User: How does a binder hold a surface where greasy side chains lie among charged and polar ones? My target is a phage head-tail adaptor, and my starting design is a helical minibinder of 78 residues.

Target: MRYDKSIKLIKSKSEYDYDTGDTTNKYVEVVEKMAYVSGVSAENKKLLFGDIETDTKVFRMKNGINFDFNLVKYKDKMYRIKSIQTYRDDVAIYGSVDNG

Starting binder: DEEARREARAFFRRNPELKERLAAEMERLARGDPESVERFDNLFFAALRELSEETGIPGIRLFNAIHNFLARELARRQ

The two are predicted to dock like this:
Amino acid sequence: MRYDKSIKLIKSKSEYDYDTGDTTNKYVEVVEKMAYVSGVSAENKKLLFGDIETDTKVFRMKNGINFDFNLVKYKDKMYRIKSIQTYRDDVAIYGSVDNG
Amino acid sequence: DEEARREARAFFRRNPELKERLAAEMERLARGDPESVERFDNLFFAALRELSEETGIPGIRLFNAIHNFLARELARRQ
């Protein structure tokens, strides 16, 4: 399996600015990983989510993940994590495009 | 999700050959075999579809239960 695609594991945090009184969302890159990236067929998206419109990817990587993250960035798109599947040091992250 | 876990366990008890095929492909995935990605996905989603149809439980609820059953089964064998 070729882990040849760069992805970034991202943490989205709310930050309060004491100078302005505003709350903003900050995105912090936690770690960069090399992954094998695949899609999910329309049939399988329908089975999982009841929805075929949302772009869904599977990000497979080695060496486990002991990081606090909630998004994956890949090719200028942010993916919201739907499930993380682990077995030994193999990790599969199922993510759907986050439009929000 | 205790209901999903019970149903996954019962499903593989009555489908031992499918369990063995999925376990084998999961081991091949863990070794980094790219050809196993498609085979595992095909078998996994076929099992998920069948169980969802039999039980009426939505696929998203069964998704983790099926995977975790297989992962625990493989860990027990090691």
């Amino acid at each position: 399996m070729r882990y040849d695609k760069s992805i970034k594991l991202i943490k989205s945090k709310s930050e309060y600015d004491y100078d302005t009184g505003d709350t903003t969302n900050k995105y912090v890159e936690v770690v960069e990983k090399m992954a094998y990236v695949s899609g999910v067929s329309a049939e399988n998206k329908k089975l999982l989510f009841g929805d075929i419109e949302t772009d869904t990817k599977v990000f497979r990587m080695k060496n486990g993940i002991n990081f606090d993250f909630n998004l994956v960035k890949y090719k200028d798109k942010m993916y919201r994590i739907k499930s993380i599947q682990t077995y030994r040091d193999d990790v599969a992250i199922y993510g759907s495009v986050d439009n929000g | 999700d205790e209901e999903a876990r019970r149903e996954a366990r019962a499903f593989f008890r009555r489908n031992p050959e499918l369990k063995e095929r999925l376990a084998a492909e999961m081991e091949r995935l863990a070794r980094g075999d790219p050809e196993s990605v498609e085979r595992f996905d095909n078998l996994f989603f076929a099992a998920l579809r069948e169980l969802s149809e039999e039980t009426g439980i939505p696929g998203i609820r069964l998704f983790n239960a099926i995977h975790n059953f297989l992962a625990r089964e493989l860990a027990r064998r090691q």

Expert: It has to cover the nonpolar groups without leaving buried polar ones unpaired. The target offers a helix bearing Glu43, Leu47, Leu48 and Phe49, and strands bearing Arg60, Ser83, Gln85, Tyr87 and Tyr94. All structures and binding effects here come from computation, not measurement.

User: Each round makes replacements in the current lead, the best binder so far. What do Ile60Phe and Phe63Asn do to complex formation?

Expert: They are predicted to leave it about unchanged, so the starting design stays. In binder helix 4, Phe60 keeps the contact with target Phe49 and reaches Lys82. Asn63 gives up packing against target Tyr94 but hydrogen-bonds to Ser83 and Gln85. Gains and losses may cancel.

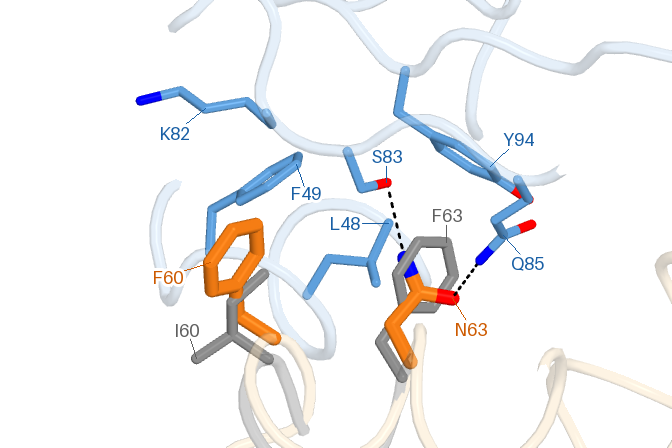
Ile60Phe and Phe63Asn near target Phe49, Ser83 and Gln85, with old side chains gray, new ones orange and target residues blue. The close-ups each come from a single predicted structure, whose polar contacts are dashed; only those that persist from model to model count as bonds in the text.

User: If we make Pro34Asp and Ala75Asp, do we lose affinity?

Expert: No, we gain predicted affinity, and both enter the current lead. In binder helix 3, Pro34 rests against target Met1, whereas Asp34 forms a salt bridge with target Lys62, makes a backbone hydrogen bond with Arg2 and touches Tyr3. Asp75 only grazes target Tyr87. Position 34 looks more influential, but neither replacement is tested alone.

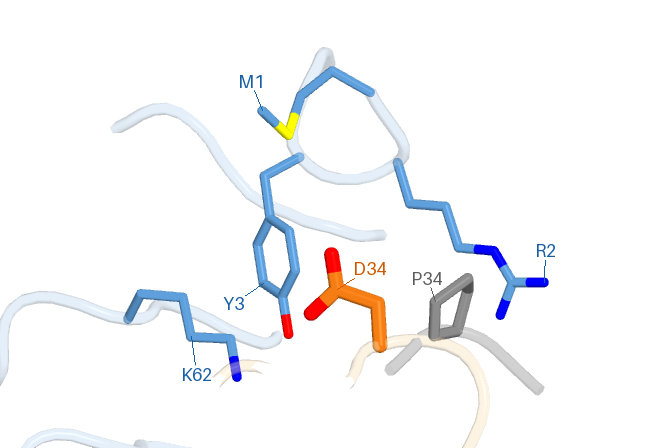
Pro34Asp with target Met1, Arg2, Tyr3 and Lys62.

User: Will Ala71Gln and Asp75Ile let the binder engage more strongly?

Expert: No, less strongly, by prediction. In helix 4, Gln71 trades alanine's packing against target Tyr87 for hydrogen bonds to Thr86, and Ile75 finds no lasting partner. The new bonds may not repay the cost of taking polar groups out of water.

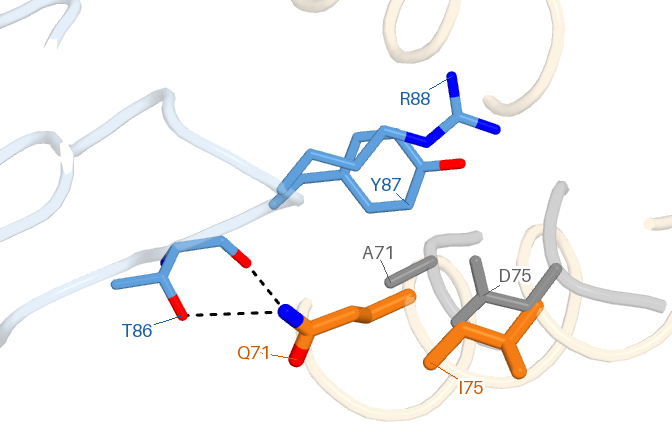
Ala71Gln and Asp75Ile with target Thr86, Tyr87 and Arg88.

User: Would Arg49Lys tighten or loosen the grip?

Expert: Neither, the prediction suggests, so arginine stays. Lysine preserves the salt bridge from binder helix 3 to target Glu43, though it loses arginine's packing against that residue.

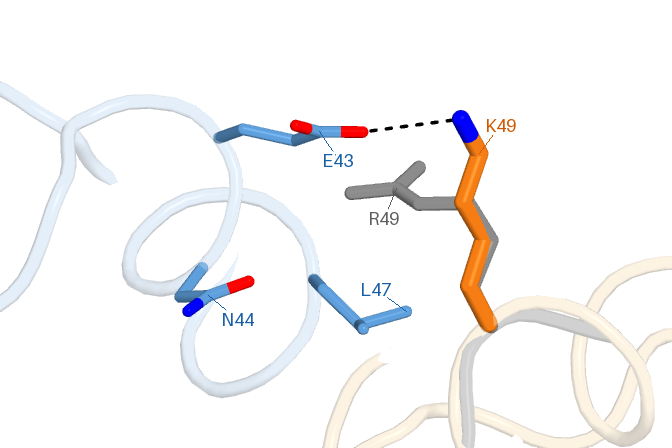
Arg49Lys with target Glu43, Asn44 and Leu47.

User: Predict the effect of Arg49Asp on complex formation.

Expert: Complex formation is predicted to be disfavoured. Aspartate loses the bridge to target Glu43 and only brushes Leu47, while binder Asp34 loses its bridge to target Lys62. Repulsion from Glu43 is a plausible cause.

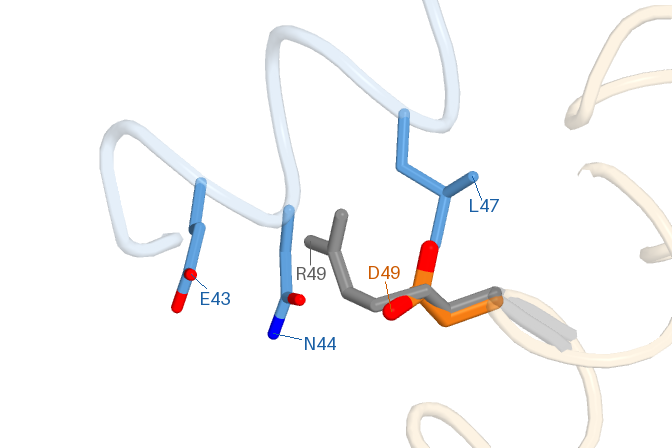
Arg49Asp with target Glu43, Asn44 and Leu47.

User: Does Leu29Lys cost us affinity?

Expert: No, computed affinity rises, and Lys29 joins the current lead. This helix 2 position keeps its backbone hydrogen bond to target Lys62 and adds a salt bridge to Asp90, which apparently outweighs the like charge of target Arg60 nearby. Binder Asp34 meanwhile shifts from target Lys62 and Arg2 to Met1.

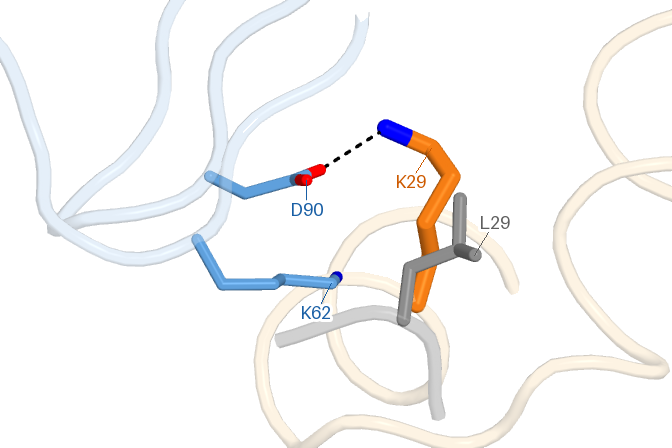
Leu29Lys with target Lys62 and Asp90.

User: Will Phe45Leu strengthen the engagement?

Expert: No, it is expected to weaken it. From helix 3, phenylalanine spans target Asn44, Leu48 and Tyr94, while leucine reaches only Asn44. The smaller side chain probably covers too little of this patch.

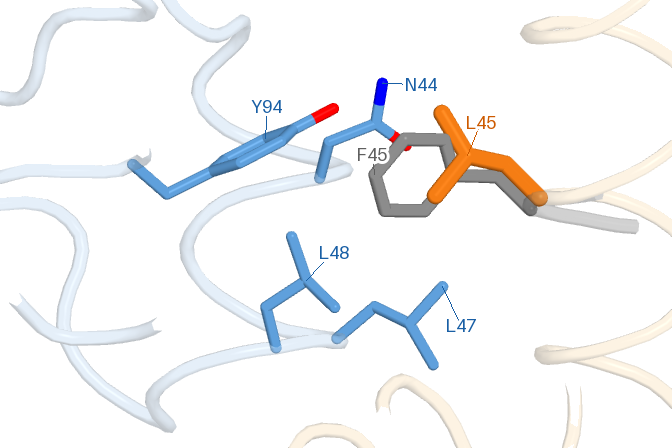
Phe45Leu with target Asn44, Leu48 and Tyr94.

User: With Lys29 in place, would Arg49Lys tighten or loosen the hold?

Expert: Neither, as modelled, and the current lead stands. Lysine, like arginine, pairs with target Glu43 and lies against Leu47.

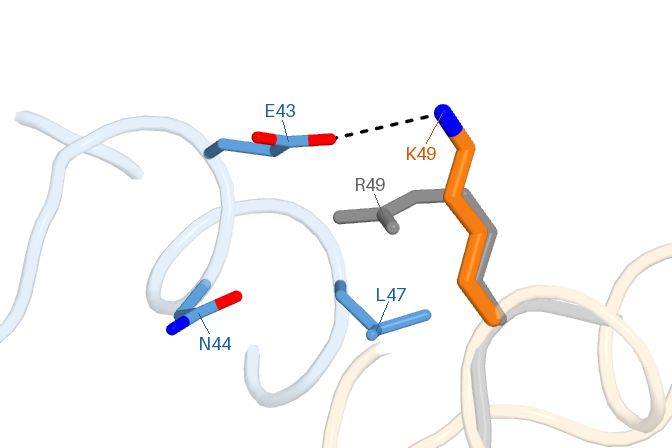
Arg49Lys beside target Glu43, Asn44 and Leu47.

User: How do Glu3Arg and Ala30Pro affect complex formation?

Expert: They are predicted to disfavour it. Position 3, in helix 1, has no stable target contact either way. Pro30 keeps alanine's contact with target Tyr87, touches Asp90 and gains a backbone hydrogen bond to Lys62 as binder Lys29 loses its own. Proline may strain helix 2, though this round cannot separate the replacements.

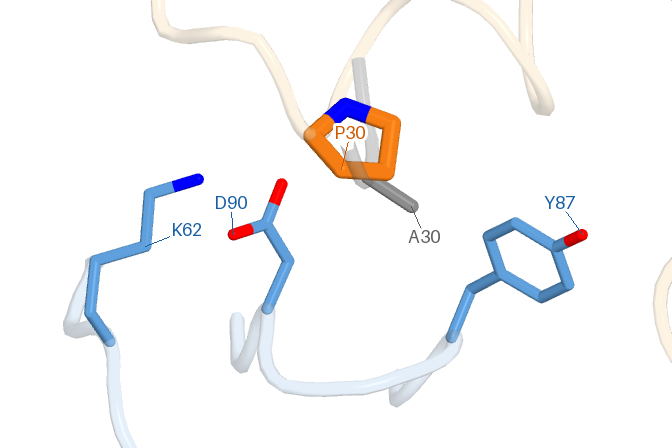
Ala30Pro with target Lys62, Tyr87 and Asp90.

User: If we make Phe45Tyr and Phe63Trp, do we lose affinity?

Expert: Yes, predicted affinity falls sharply. Tyr45 loses target Tyr94, while Trp63 keeps phenylalanine's partners and adds target Phe49. The bulkier side chains may fit poorly, but the contacts alone do not explain so large a drop.

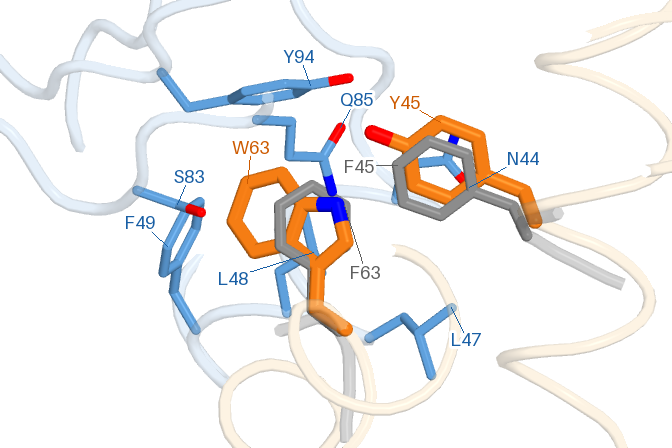
Phe45Tyr and Phe63Trp with target Leu48, Phe49 and Tyr94.

User: Will Asp34Glu and Ile60Met make the binder engage more strongly?

Expert: No, about as strongly in the prediction, so neither is kept. Glu34 repeats aspartate's contacts with target Met1. Met60 still covers target Leu48 and Phe49, though without isoleucine's backbone hydrogen bond. Both preserve the side chain's general chemistry.

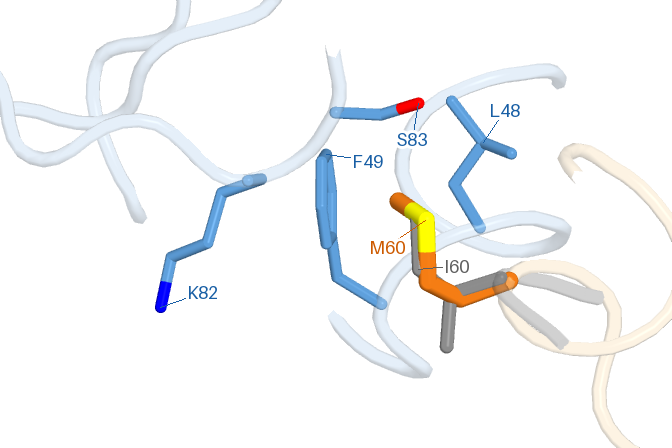
Ile60Met with target Leu48, Phe49 and Lys82.

User: Would Phe63Ile with Asn64His tighten or loosen the grip?

Expert: They are expected to loosen it. Ile63 touches target Leu48 and Gln85 but no longer Ser83 or Tyr94, while His64 retains the hydrogen bond to Ser83. The lost ring packing is a likely cause, although histidine could contribute.

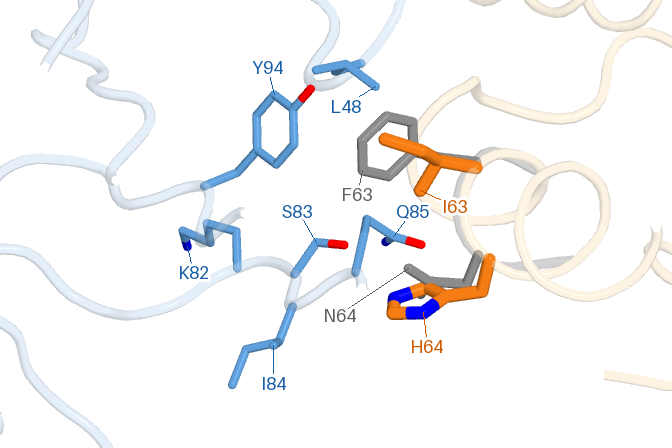
Phe63Ile and Asn64His with target Leu48, Ser83, Gln85 and Tyr94.

User: Predict what Phe45Gln and Ile60Gln do to complex formation.

Expert: It is predicted to be strongly disfavoured. Gln45 leaves target Leu48 and Tyr94 and hydrogen-bonds to Glu43. Gln60 stays against target Leu48 and Phe49, but brings an amide where there was hydrocarbon. Together they probably make a poor cover for this greasy patch.

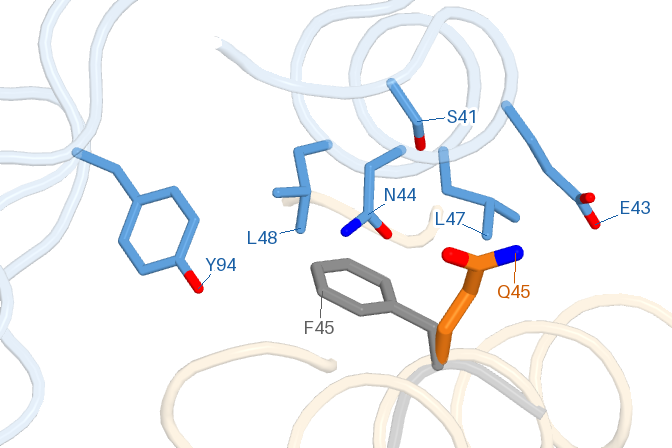
Phe45Gln with target Glu43, Asn44, Leu48 and Tyr94.

User: Do we lose affinity with Asp41Thr and Ser52Ile?

Expert: No, modelled affinity improves, and both helix 3 replacements enter the current lead. Thr41 gives up the salt bridge to target Arg60, while Ile52 settles against target Leu47, which serine hardly reaches. That packing may drive the gain, but it is not isolated, and some packing disappears elsewhere, including that of binder Phe45 with target Tyr94.

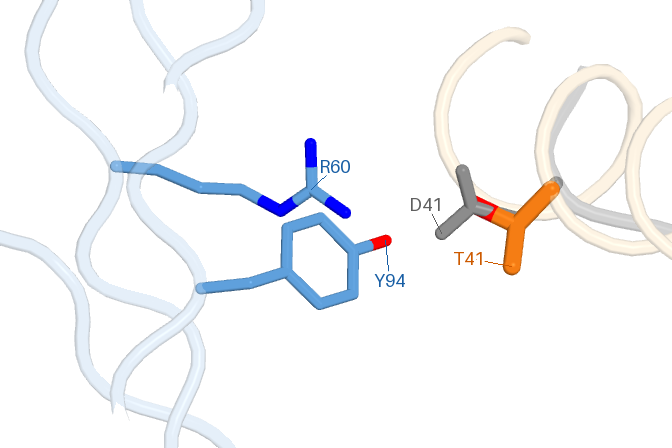
Asp41Thr with target Arg60 and Tyr94.

User: Will Gly59Tyr give stronger engagement?

Expert: No, the computed engagement is weaker. In helix 4, tyrosine presses against target Leu48, which glycine only skims. However, hydrogen bonds from binder Ile60 to target Leu48 and from binder Asn64 to target Ser83 vanish, suggesting that the ring displaces its neighbours.

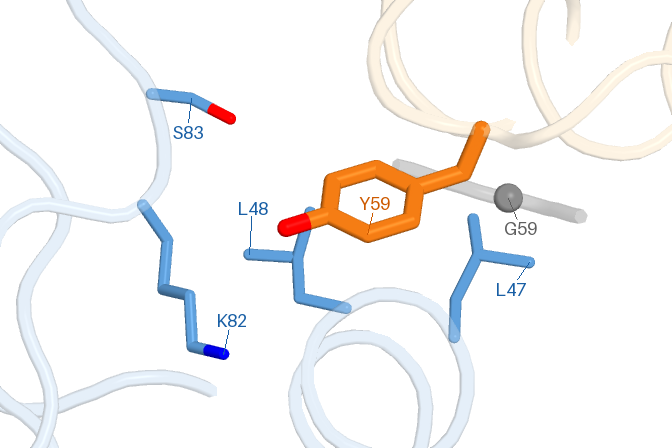
Gly59Tyr with target Leu47, Leu48 and Ser83.

User: Would Met26Ala and Phe63Tyr tighten or loosen the hold?

Expert: Loosen it, by prediction. In helix 2, Ala26 loses most of methionine's contact with target Tyr87. Tyr63 keeps the ring's packing and adds a hydrogen bond to target Gln85. Uncovering Tyr87 or burying the new hydroxyl could each be costly.

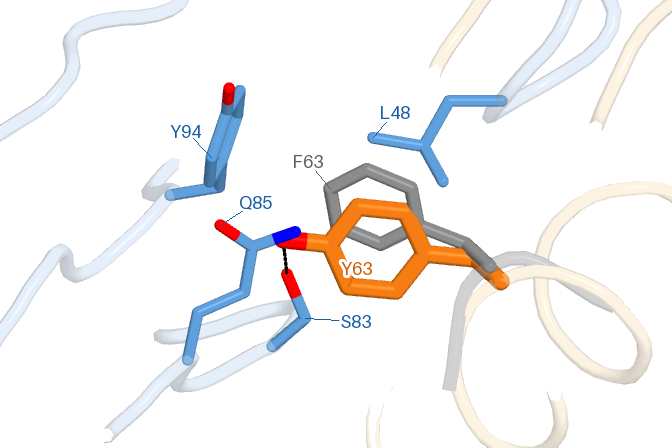
Phe63Tyr with target Leu48, Ser83, Gln85 and Tyr94.

User: What does His67Ser do to complex formation?

Expert: It is predicted to have little effect, so histidine stays. From helix 4, histidine lies against target Gln85 and Thr86 and bonds to the latter's backbone. Serine instead hydrogen-bonds to Gln85, which may compensate.

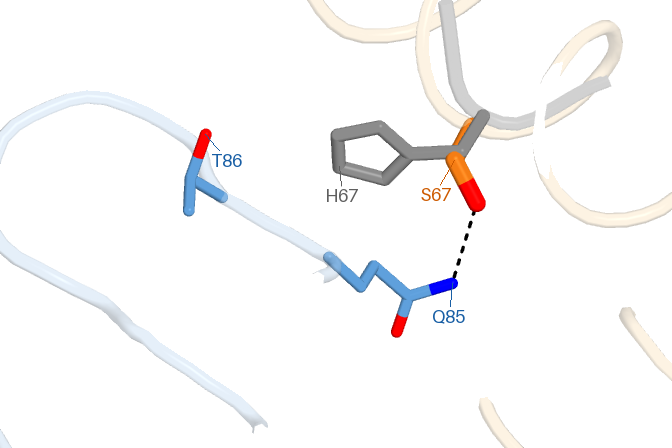
His67Ser with target Gln85 and Thr86.

User: If we make Arg49Ala, does affinity fall?

Expert: No, predicted affinity is kept, and the current lead is unchanged. Alanine loses the salt bridge to target Glu43 but still touches Leu47. The bridge therefore seems dispensable, and aspartate's earlier penalty more likely reflects its negative charge.

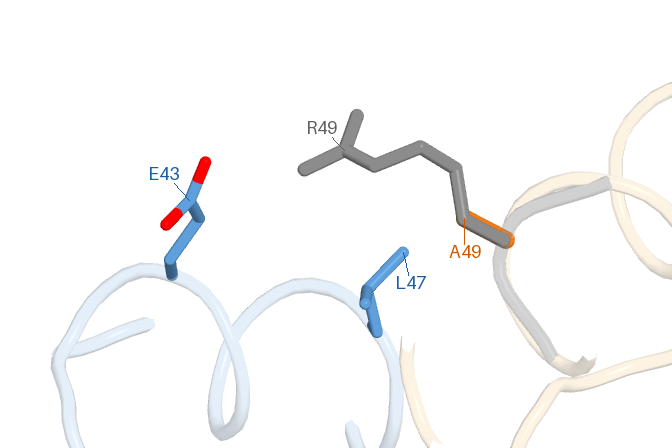
Arg49Ala with target Glu43 and Leu47.

User: Which design is best overall?

Expert: The one carrying Leu29Lys, Pro34Asp, Asp41Thr, Ser52Ile and Ala75Asp. It is predicted to bind far better than the start, with a confidently modelled interface.

Final binder: DEEARREARAFFRRNPELKERLAAEMERKARGDDESVERFTNLFFAALRELIEETGIPGIRLFNAIHNFLARELDRRQ

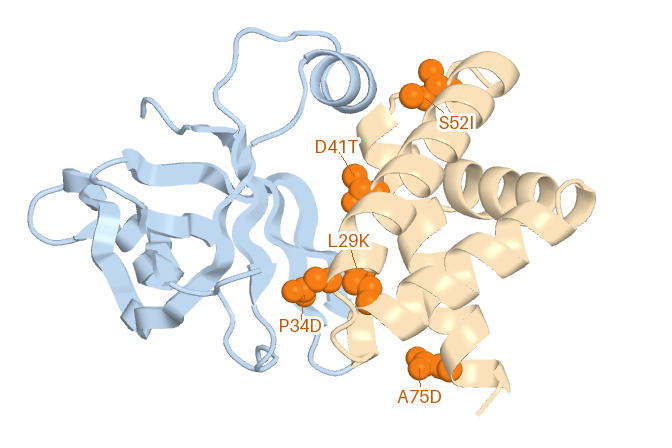
The whole final complex, with the target pale blue, the binder pale orange and side chains that differ from the start as orange spheres.

User: What does this target want from a binder?

Expert: The predictions favour nonpolar cover for the target's helix and neighbouring strands: phenylalanine at binder positions 45 and 63, isoleucine at 52 alongside Thr41, and a hydrophobic side chain at 60. Phe45 has the clearest support, since the others change only in pairs, and Asn63 is tolerated with Phe60. Binder Met26, Ala30 and Leu74 cover target Tyr87.

Among polar contacts, they favour binder Lys29 paired with target Asp90 and an acidic residue at 34 near target Met1, with binder Asn64 bonding to target Ser83. Binder position 49 accepts arginine, lysine or alanine, and 67 accepts histidine or serine.

They argue against a smaller side chain at binder position 45, negative charge at 49 and a bulky ring at 59. The largest predicted losses come from putting glutamine at both 45 and 60, or enlarging the aromatics at both 45 and 63.